Design review: an antibody Fv against a probable nicotinate-nucleotide adenylyltransferase

Target sequence: MKKIGLFGGTFDPPHNGHLLMANEVRFQVGLDEIWFIPNHKPPHKTDRKRADSRHRVKMVEAAIESNPHFRLELIEMEREGPSYTVDTVELLKKRHPEDEFFFMIGADMVEYLPKWHRIDDLLQMITFIGMKRPGYTGSTTYSLLFADVPAFDVSSTLIRQRIMQEKPVDYLLPKAVERYIKEHHLYES

Starting Fv: VH: EVQLVQSGAEVKKPGSSVKVSCKASGGTSSDYSTNWVRQAPGQGLEWMGGIDLSEGATNYAQKFQGRVTITADESTSTAYMELSSLRSEDTAVYFCARGKQQFSLERFIWGQGTMVTVSS VL: QSVLTQPPSASGTPGLRVTISCSGSSSNMGSSSVNWYQHLPGTAPKLLIHSDFIRPSGVPDRFSGSKSGTSASLAISGLQSEDEADYYCAAIDIDELGPVFGGGTKLTVL

Co-folded model of the target and the binder:
Amino acid sequence: MKKIGLFGGTFDPPHNGHLLMANEVRFQVGLDEIWFIPNHKPPHKTDRKRADSRHRVKMVEAAIESNPHFRLELIEMEREGPSYTVDTVELLKKRHPEDEFFFMIGADMVEYLPKWHRIDDLLQMITFIGMKRPGYTGSTTYSLLFADVPAFDVSSTLIRQRIMQEKPVDYLLPKAVERYIKEHHLYES
Amino acid sequence: EVQLVQSGAEVKKPGSSVKVSCKASGGTSSDYSTNWVRQAPGQGLEWMGGIDLSEGATNYAQKFQGRVTITADESTSTAYMELSSLRSEDTAVYFCARGKQQFSLERFIWGQGTMVTVSS
Amino acid sequence: QSVLTQPPSASGTPGLRVTISCSGSSSNMGSSSVNWYQHLPGTAPKLLIHSDFIRPSGVPDRFSGSKSGTSASLAISGLQSEDEADYYCAAIDIDELGPVFGGGTKLTVL
């Protein structure tokens, strides 16, 4: 029934690069929705430079709230045990048997797919979408879809470093996310 | 099997505070969340807040923000919920419930409940 | 005002099937799975269903769950007198950053 793109990540914080990639993939591949799936990677208790799961979930919600084609999916936060992609997809397909799933990865990660846990089973359940940045020239023998994403050379690490250094982050992430970060004193030194 | 044992029933006056304990036995104390859920007479279940030991985080339902304090003592495997400025409508059974992690509901283990009566 | 909406009561005939509905929103059931609890007075709640449809070990297979979008349903087939209880749906709500419950459904077996 629906064509759904799965976009996993830590989102610590989510930023405009994430939103640009999700929007381009949706339009170029012809997907109905993109599901943002924050992973469960709790910070070390003394690591004040990272946001815990509550904050990462709220920031993703804030980042996508204005786009009706983007959804938050908590499956990785709810599940216990190892967080292999094949296990997540198996459960999602059971919850949504009428839907078709696509898994978004950076095109540079395609060469590592043979090392993924139960990759052959996963390839039977979903189609991968390689996100190509300008200048990407790689190739693969796997049957994948590709989307050309604009260059946006900003990472969550850069944003966290700027906030720690009290430098501006305007235009790097949505205003709603920036407000949340300030209100909750995230990433401060 | 982990078992949760809560402190005994309490009778309190309006304006006072109550502190309910929830002790876990038969398991480890790390990587668990402890949640507090209450049920007033004739009412449904209502989440009050929780503490997640794996992330060191405490979270409160908006309705109880400012009146509830949730803490844990890992050395005794005991969680505590303190509700202040008690009113008659706070008369309820208070349950603790342990989950594996902050957003996981699938393995909630419940305490036996603690009756708190608020009357003058 | 519970965040999840359930009918306050339901009734069924022994041996037949009853369903209990639960409605939520994008901030809870739209983003997370639903769980169902059975609650008998004087006892702790008992988990019947997690992950929308999974029964824990020890729960009879006459209990089943489903979810579509922000609507969920608990079904009890082969209804028995001991099924008379209160039933609650639950999910994670991202505005509360924690569990939310339906108002509960009192099931009467006639």

The site on the adenylyltransferase spanned helices and loops. The starting heavy chain met target residues H40 to K45, D52 to V57 and M77 to E80. The light chain lay against the helix from R54 to E61, the stretch around L72 and L74, and E78, K94 and R95.

All structures and outcomes here were computed rather than measured, and real binding may differ. Binder residues are labelled heavy or light, and unlabelled residues belong to the target. Numbering is sequential along each chain and follows no antibody scheme. Each mutant was made from the running best and compared with it.

1. Heavy L53N with heavy Q101F was computed to be unfavorable. In CDR-H3, heavy Q101 had hydrogen-bonded to the backbone of M77 and R79. Phenylalanine rested against H40, R79 and E80, but its ring could not form those bonds. In CDR-H2, heavy N53 lost the backbone hydrogen bond to K45, so either substitution could have been responsible.

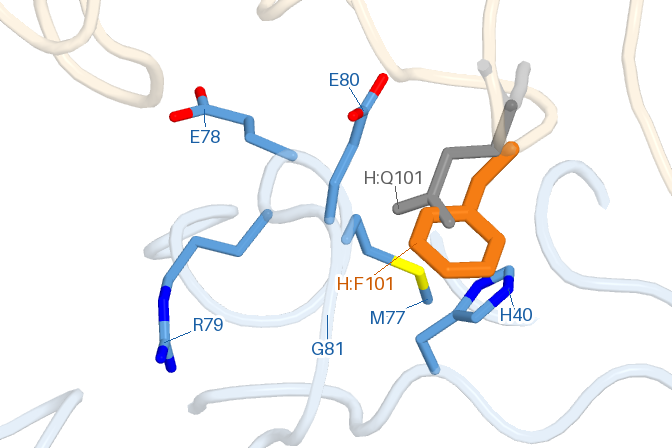
Heavy Q101F is shown near H40, M77, R79 and E80, with the old side chain gray, the new one orange and target residues blue. In every panel, a dashed line is a polar contact in that particular model; the text follows the consensus of the predictions, so the two can differ.

2. Heavy R107K with light S31T was about level by the score and was not kept. Arginine and lysine at heavy 107 both only grazed E80. In CDR-L1, threonine preserved the backbone pairing with L74, but gave up packing there and a hydrogen bond to the L72 backbone, leaning on L72 instead.

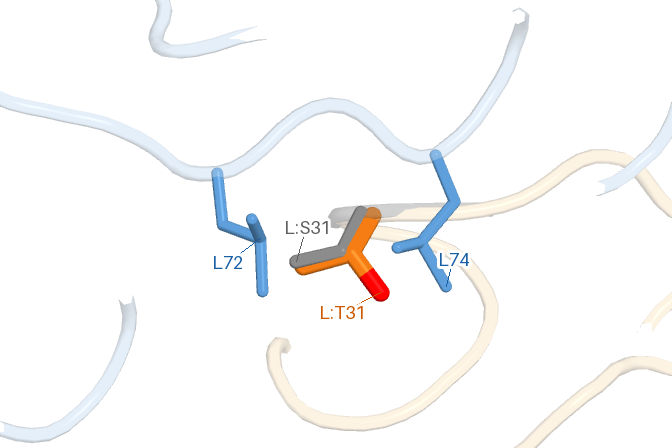
Light S31T is shown beside L72 and L74.

3. Heavy S54P with light I94W was predicted to destabilize the complex severely. Light I94 in CDR-L3 had fitted against V57, E61 and L72, while heavy S54 had scarcely reached K45. The mutant could not be placed reliably. Tryptophan may have been too bulky, or proline may have distorted CDR-H2.

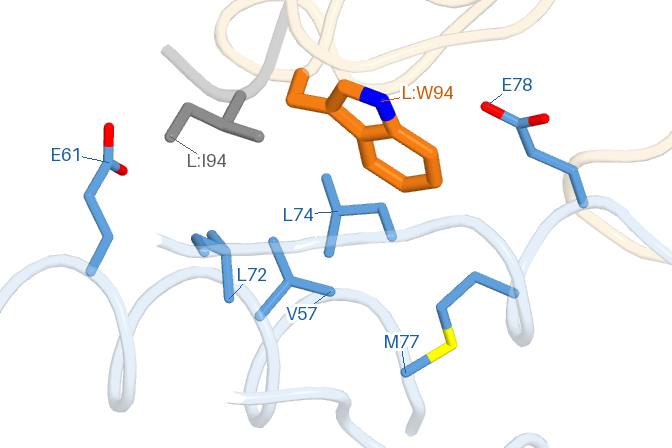
Light I94W is shown among V57, E61 and L72.

4. Heavy F103G with light F53T was far inferior by the score. The heavy F103 ring had lain across S53, R54, V57 and M77, and light F53 in CDR-L2 against K94 and R95. No dependable binding mode emerged, plausibly because removing both rings stripped away too much packing surface.

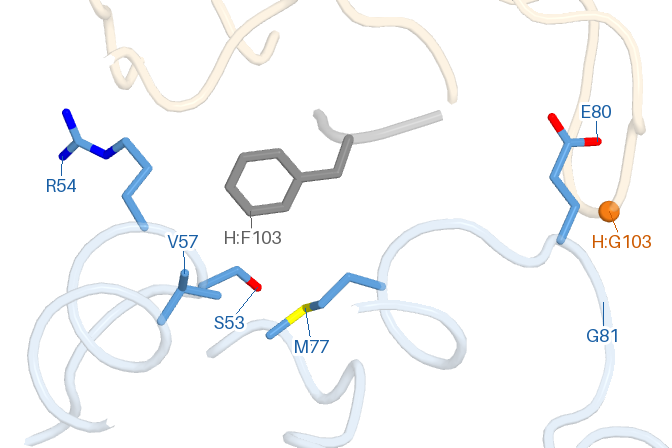
Heavy F103G is laid onto the earlier design's pose, beside S53, R54, V57 and M77.

5. Heavy G99S with heavy Q102R was predicted to stabilize the complex and became the running best. Heavy S99 came just within reach of E80. Where glutamine had only brushed R54, heavy R102 packed against it and hydrogen-bonded to S53. These gains may have outweighed the repulsion between the two arginines, though neither substitution was tested alone.

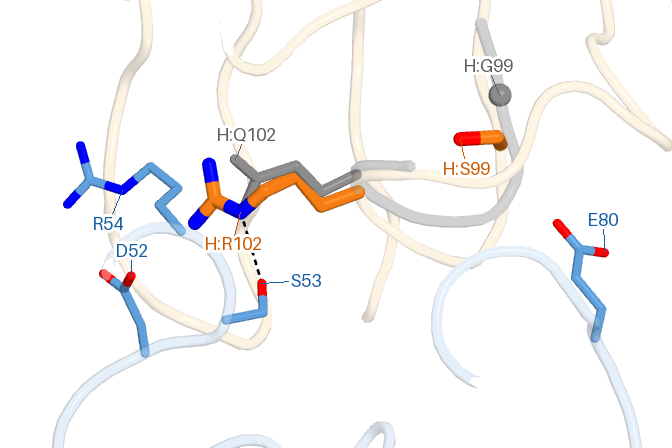
Heavy Q102R and heavy G99S are shown with S53, R54 and E80.

6. Heavy S99D with heavy S104D was expected to hurt badly. Heavy S104 had hydrogen-bonded to E80 and the backbone of E78, and heavy S99 also lay near E80. The mutant's placement was uncertain, but repulsion between that glutamate and two new carboxylates was a likely cause.

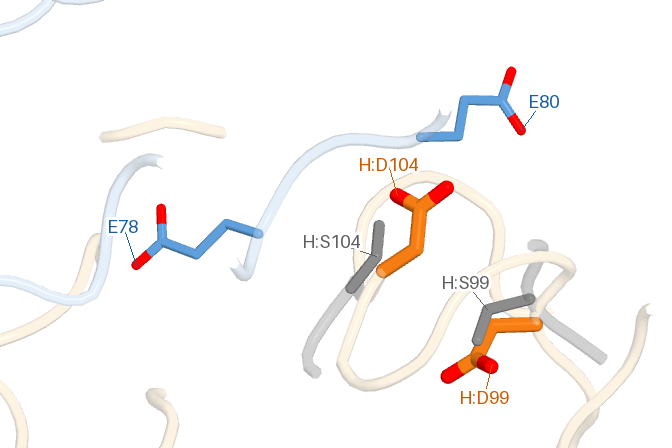
Heavy S104D and heavy S99D are shown near E78 and E80.

7. Heavy A57G with heavy F103V was computed to be highly unfavorable, and gave no trustworthy arrangement. Heavy A57 had made only marginal contact with D52 and R54, whereas heavy F103 had covered S53, R54 and M77. Valine was probably too short to replace the ring, although glycine could also have loosened CDR-H2.

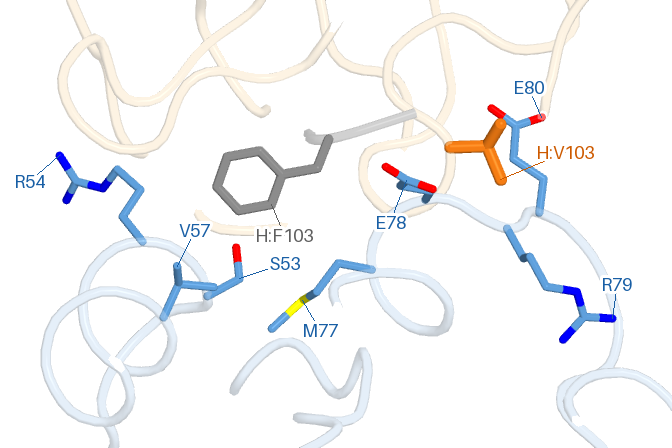
Heavy F103V is laid onto the earlier design's pose, near S53, R54, V57 and M77.

8. Heavy F103L with light S51K was predicted to destabilize the complex greatly, leaving its geometry unresolved. Leucine was hydrophobic but lacked the flat face that had met S53, R54 and M77. Light S51 had sat at the fringe of L91 and R95, where a lysine might have been repelled by the arginine.

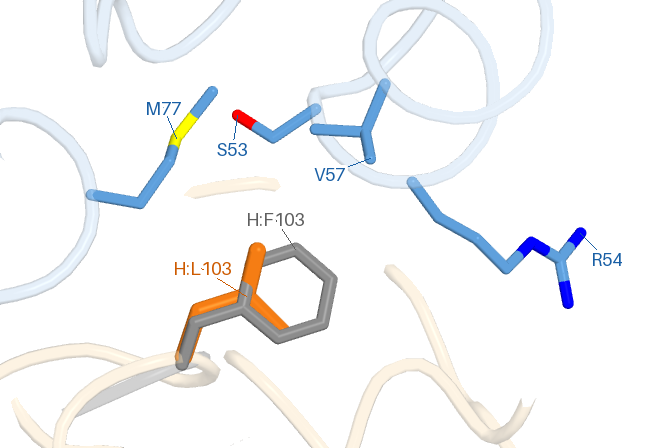
Heavy F103L is shown with S53, R54, V57 and M77.

9. Heavy Q101E with heavy F103V was much inferior by the score and could not be positioned with confidence. Besides the lost ring, glutamate lacked the amide donor with which heavy Q101 had presumably bonded to the M77 and R79 backbone. Every mutant lacking heavy F103 had fared very poorly, which implicated the ring, though each carried a second substitution.

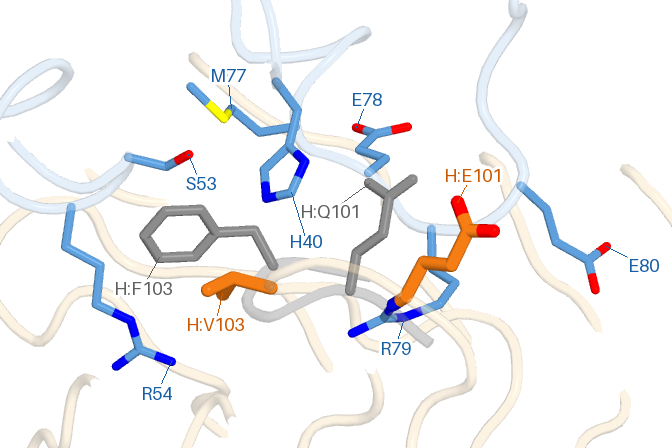
Heavy Q101E and heavy F103V are shown with H40, S53, R54, M77 and R79.

10. Heavy A57T with light S31V was computed to be favorable, and both were carried forward. Heavy T57 gained a hydrogen bond to D52. Light V31 traded serine's bond to the L72 backbone for packing against both L72 and L74, a natural fit for a nonpolar side chain, and kept the backbone pairing with L74. Elsewhere, light S32 gained a hydrogen bond to E78 and heavy R102 lost its bond to S53. The benefit could not be assigned to one substitution.

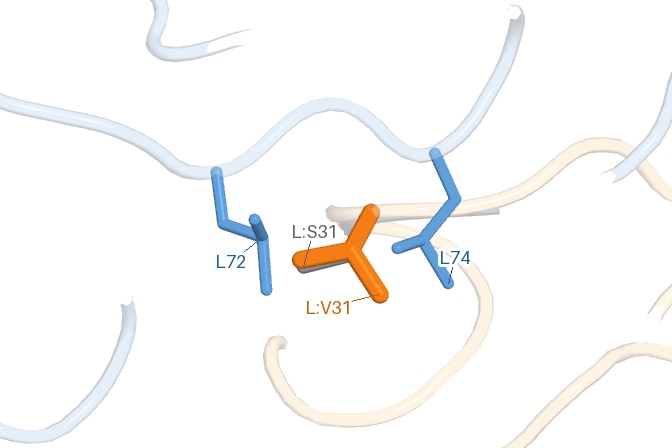
Light S31V is shown beside L72 and L74.

11. Heavy G56A with light S33A was expected to make little difference, and the running best stood. Heavy A56 lost a faint contact with K45, and the bond from heavy T57 to D52 disappeared. Light A33 kept its backbone hydrogen bond to E78 but lost the side-chain one, suggesting that the hydroxyl was dispensable.

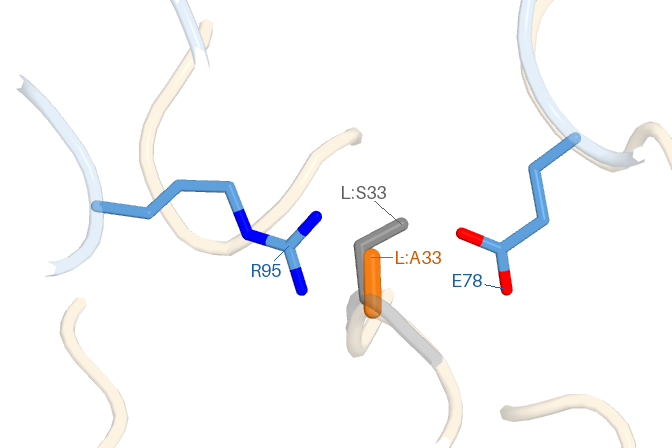
Light S33A is shown with E78 and R95.

12. Heavy G56D with light D52Q was inferior by the score. Light Q52 still lay against R95 but, being neutral, lost the aspartate's salt bridge, a plausible cost. Heavy D56 stayed at the edge of K45, as glycine had. Heavy T57 also lost its bond to D52, while heavy R102 regained one to S53.

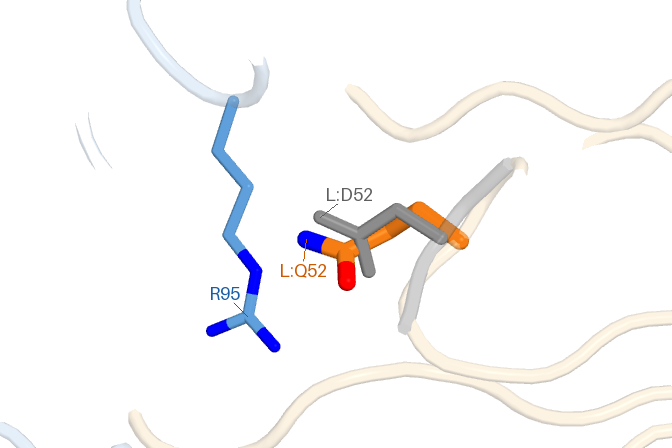
Light D52Q is shown beside R95.

13. Heavy S54A with heavy T58M was computed to be roughly neutral and was not adopted. Heavy 54 only skimmed the loop around P43 and K45 in either form. Heavy 58 bonded to R54 through its backbone, which methionine did as threonine had.

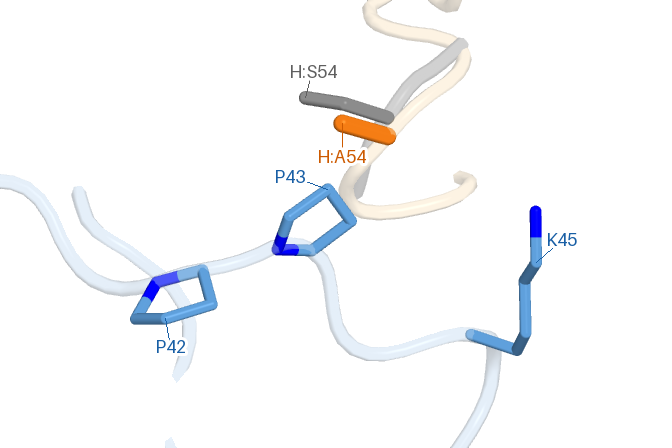
Heavy S54A is shown near P42, P43 and K45.

14. Heavy L53I with heavy S104K was predicted to destabilize the complex strongly. Heavy I53 lost the backbone bond to K45. Heavy K104 touched E80 without forming a salt bridge, and serine's hydrogen bonds to E78 and E80 were gone. So were the bonds from heavy K100 to E80 and light S32 to E78. This acidic patch appeared to suit a small hydroxyl better than a long cation.

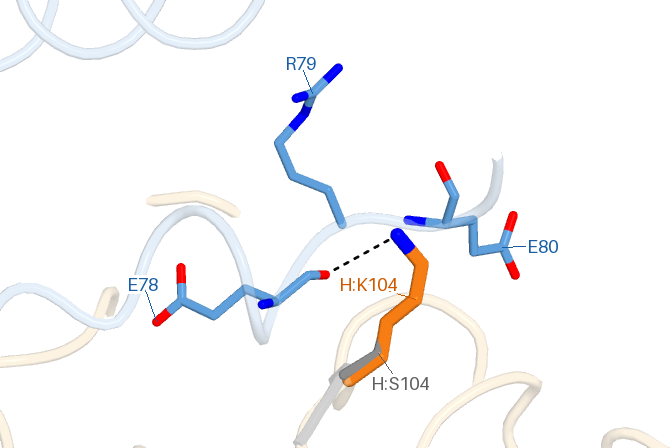
Heavy S104K is shown with E78, R79 and E80.

15. Light S32A with light F53I was superior by the score and became the running best. Alanine gave up the hydrogen bond to E78. Isoleucine kept the packing against K94 and R95 but no longer covered L91, which light I54 took up. Light K67 also came near the like-charged R95. CDR-L2 may have settled better on this helix, but the contacts did not clearly explain the gain.

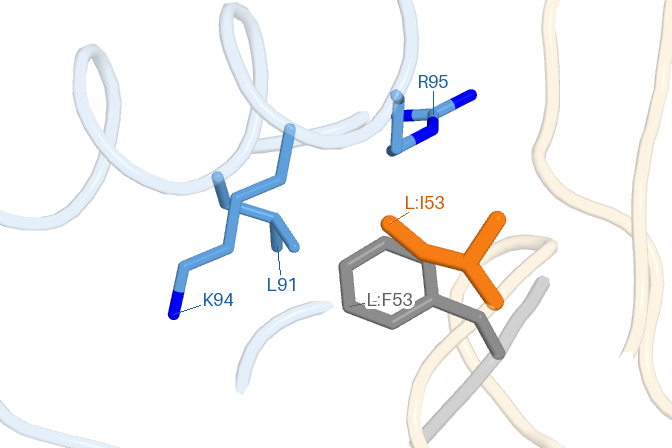
Light F53I is shown with L91, K94 and R95.

16. Heavy L53G with light A32V was expected to hurt considerably. Light V32 pressed on L74 and E78, which alanine had hardly reached, while neighboring light V31 lost both its packing and its backbone pairing with L74. The extra bulk may have displaced CDR-L1. Heavy G53 kept the backbone bond to K45, though it could have made its loop more flexible.

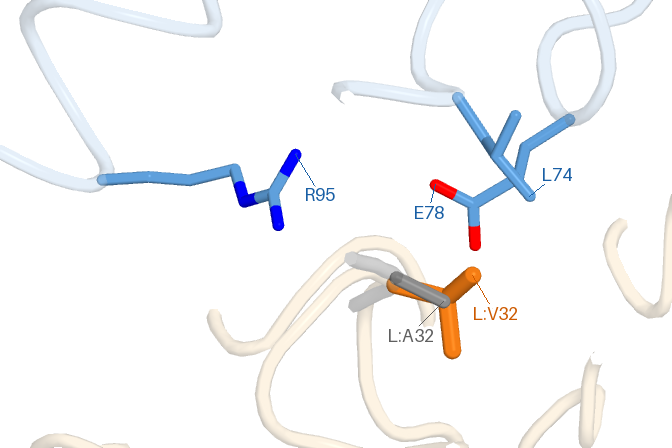
Light A32V is shown among L74, E78 and R95.

17. Heavy L53I with light D52K was computed to be very unfavorable. Heavy I53 again lost the bond to K45. Light K52 replaced the salt bridge to R95 with a hydrogen bond to its backbone. New bonds from light S51 to R95 and heavy Q101 to the E76 backbone apparently did not compensate.

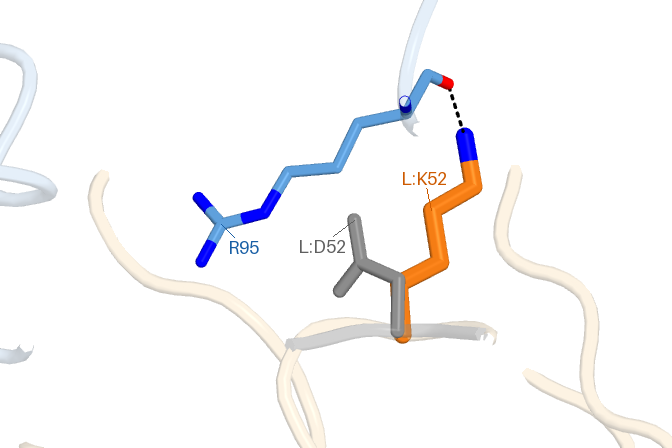
Light D52K is shown beside R95.

The overall best was mutant 15, which was far superior to the start by the score and had a confidently predicted interface. It carried heavy A57T, G99S and Q102R, and light S31V, S32A and F53I. In its final model, heavy T57 and heavy R102 both packed against R54, without the hydrogen bonds they had first made.

Final Fv: VH: EVQLVQSGAEVKKPGSSVKVSCKASGGTSSDYSTNWVRQAPGQGLEWMGGIDLSEGTTNYAQKFQGRVTITADESTSTAYMELSSLRSEDTAVYFCARSKQRFSLERFIWGQGTMVTVSS VL: QSVLTQPPSASGTPGLRVTISCSGSSSNMGVASVNWYQHLPGTAPKLLIHSDIIRPSGVPDRFSGSKSGTSASLAISGLQSEDEADYYCAAIDIDELGPVFGGGTKLTVL

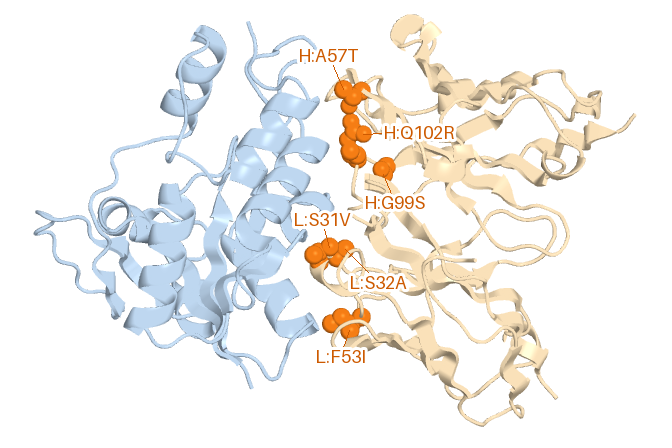
The whole final complex is shown with the target pale blue, the binder pale orange and the side chains that differ from the start as orange spheres.

The predictions favored a CDR-H3 with an aromatic ring at heavy 103 over S53, R54 and M77, an amide at heavy 101 for the M77 and R79 backbone, and a small hydroxyl at heavy 104 for E78 and E80. They also favored threonine at heavy 57 and arginine at heavy 102 beside R54, and leucine at heavy 53, whose backbone held K45. On the light chain, the preferred residues were valine at 31 against L72 and L74, a small side chain at 32, aspartate at 52 for R95, and isoleucines at 53 and 94 for packing on the helices.

Heavy 54, 56, 58 and 107 and light 33 tolerated the mild changes tried. The predictions argued against shrinking heavy F103, replacing heavy L53, putting either charge at heavy 104, removing the acid at light 52, and adding bulk at light 32 or 94. Because the substitutions came in pairs, each single-position preference remained an inference.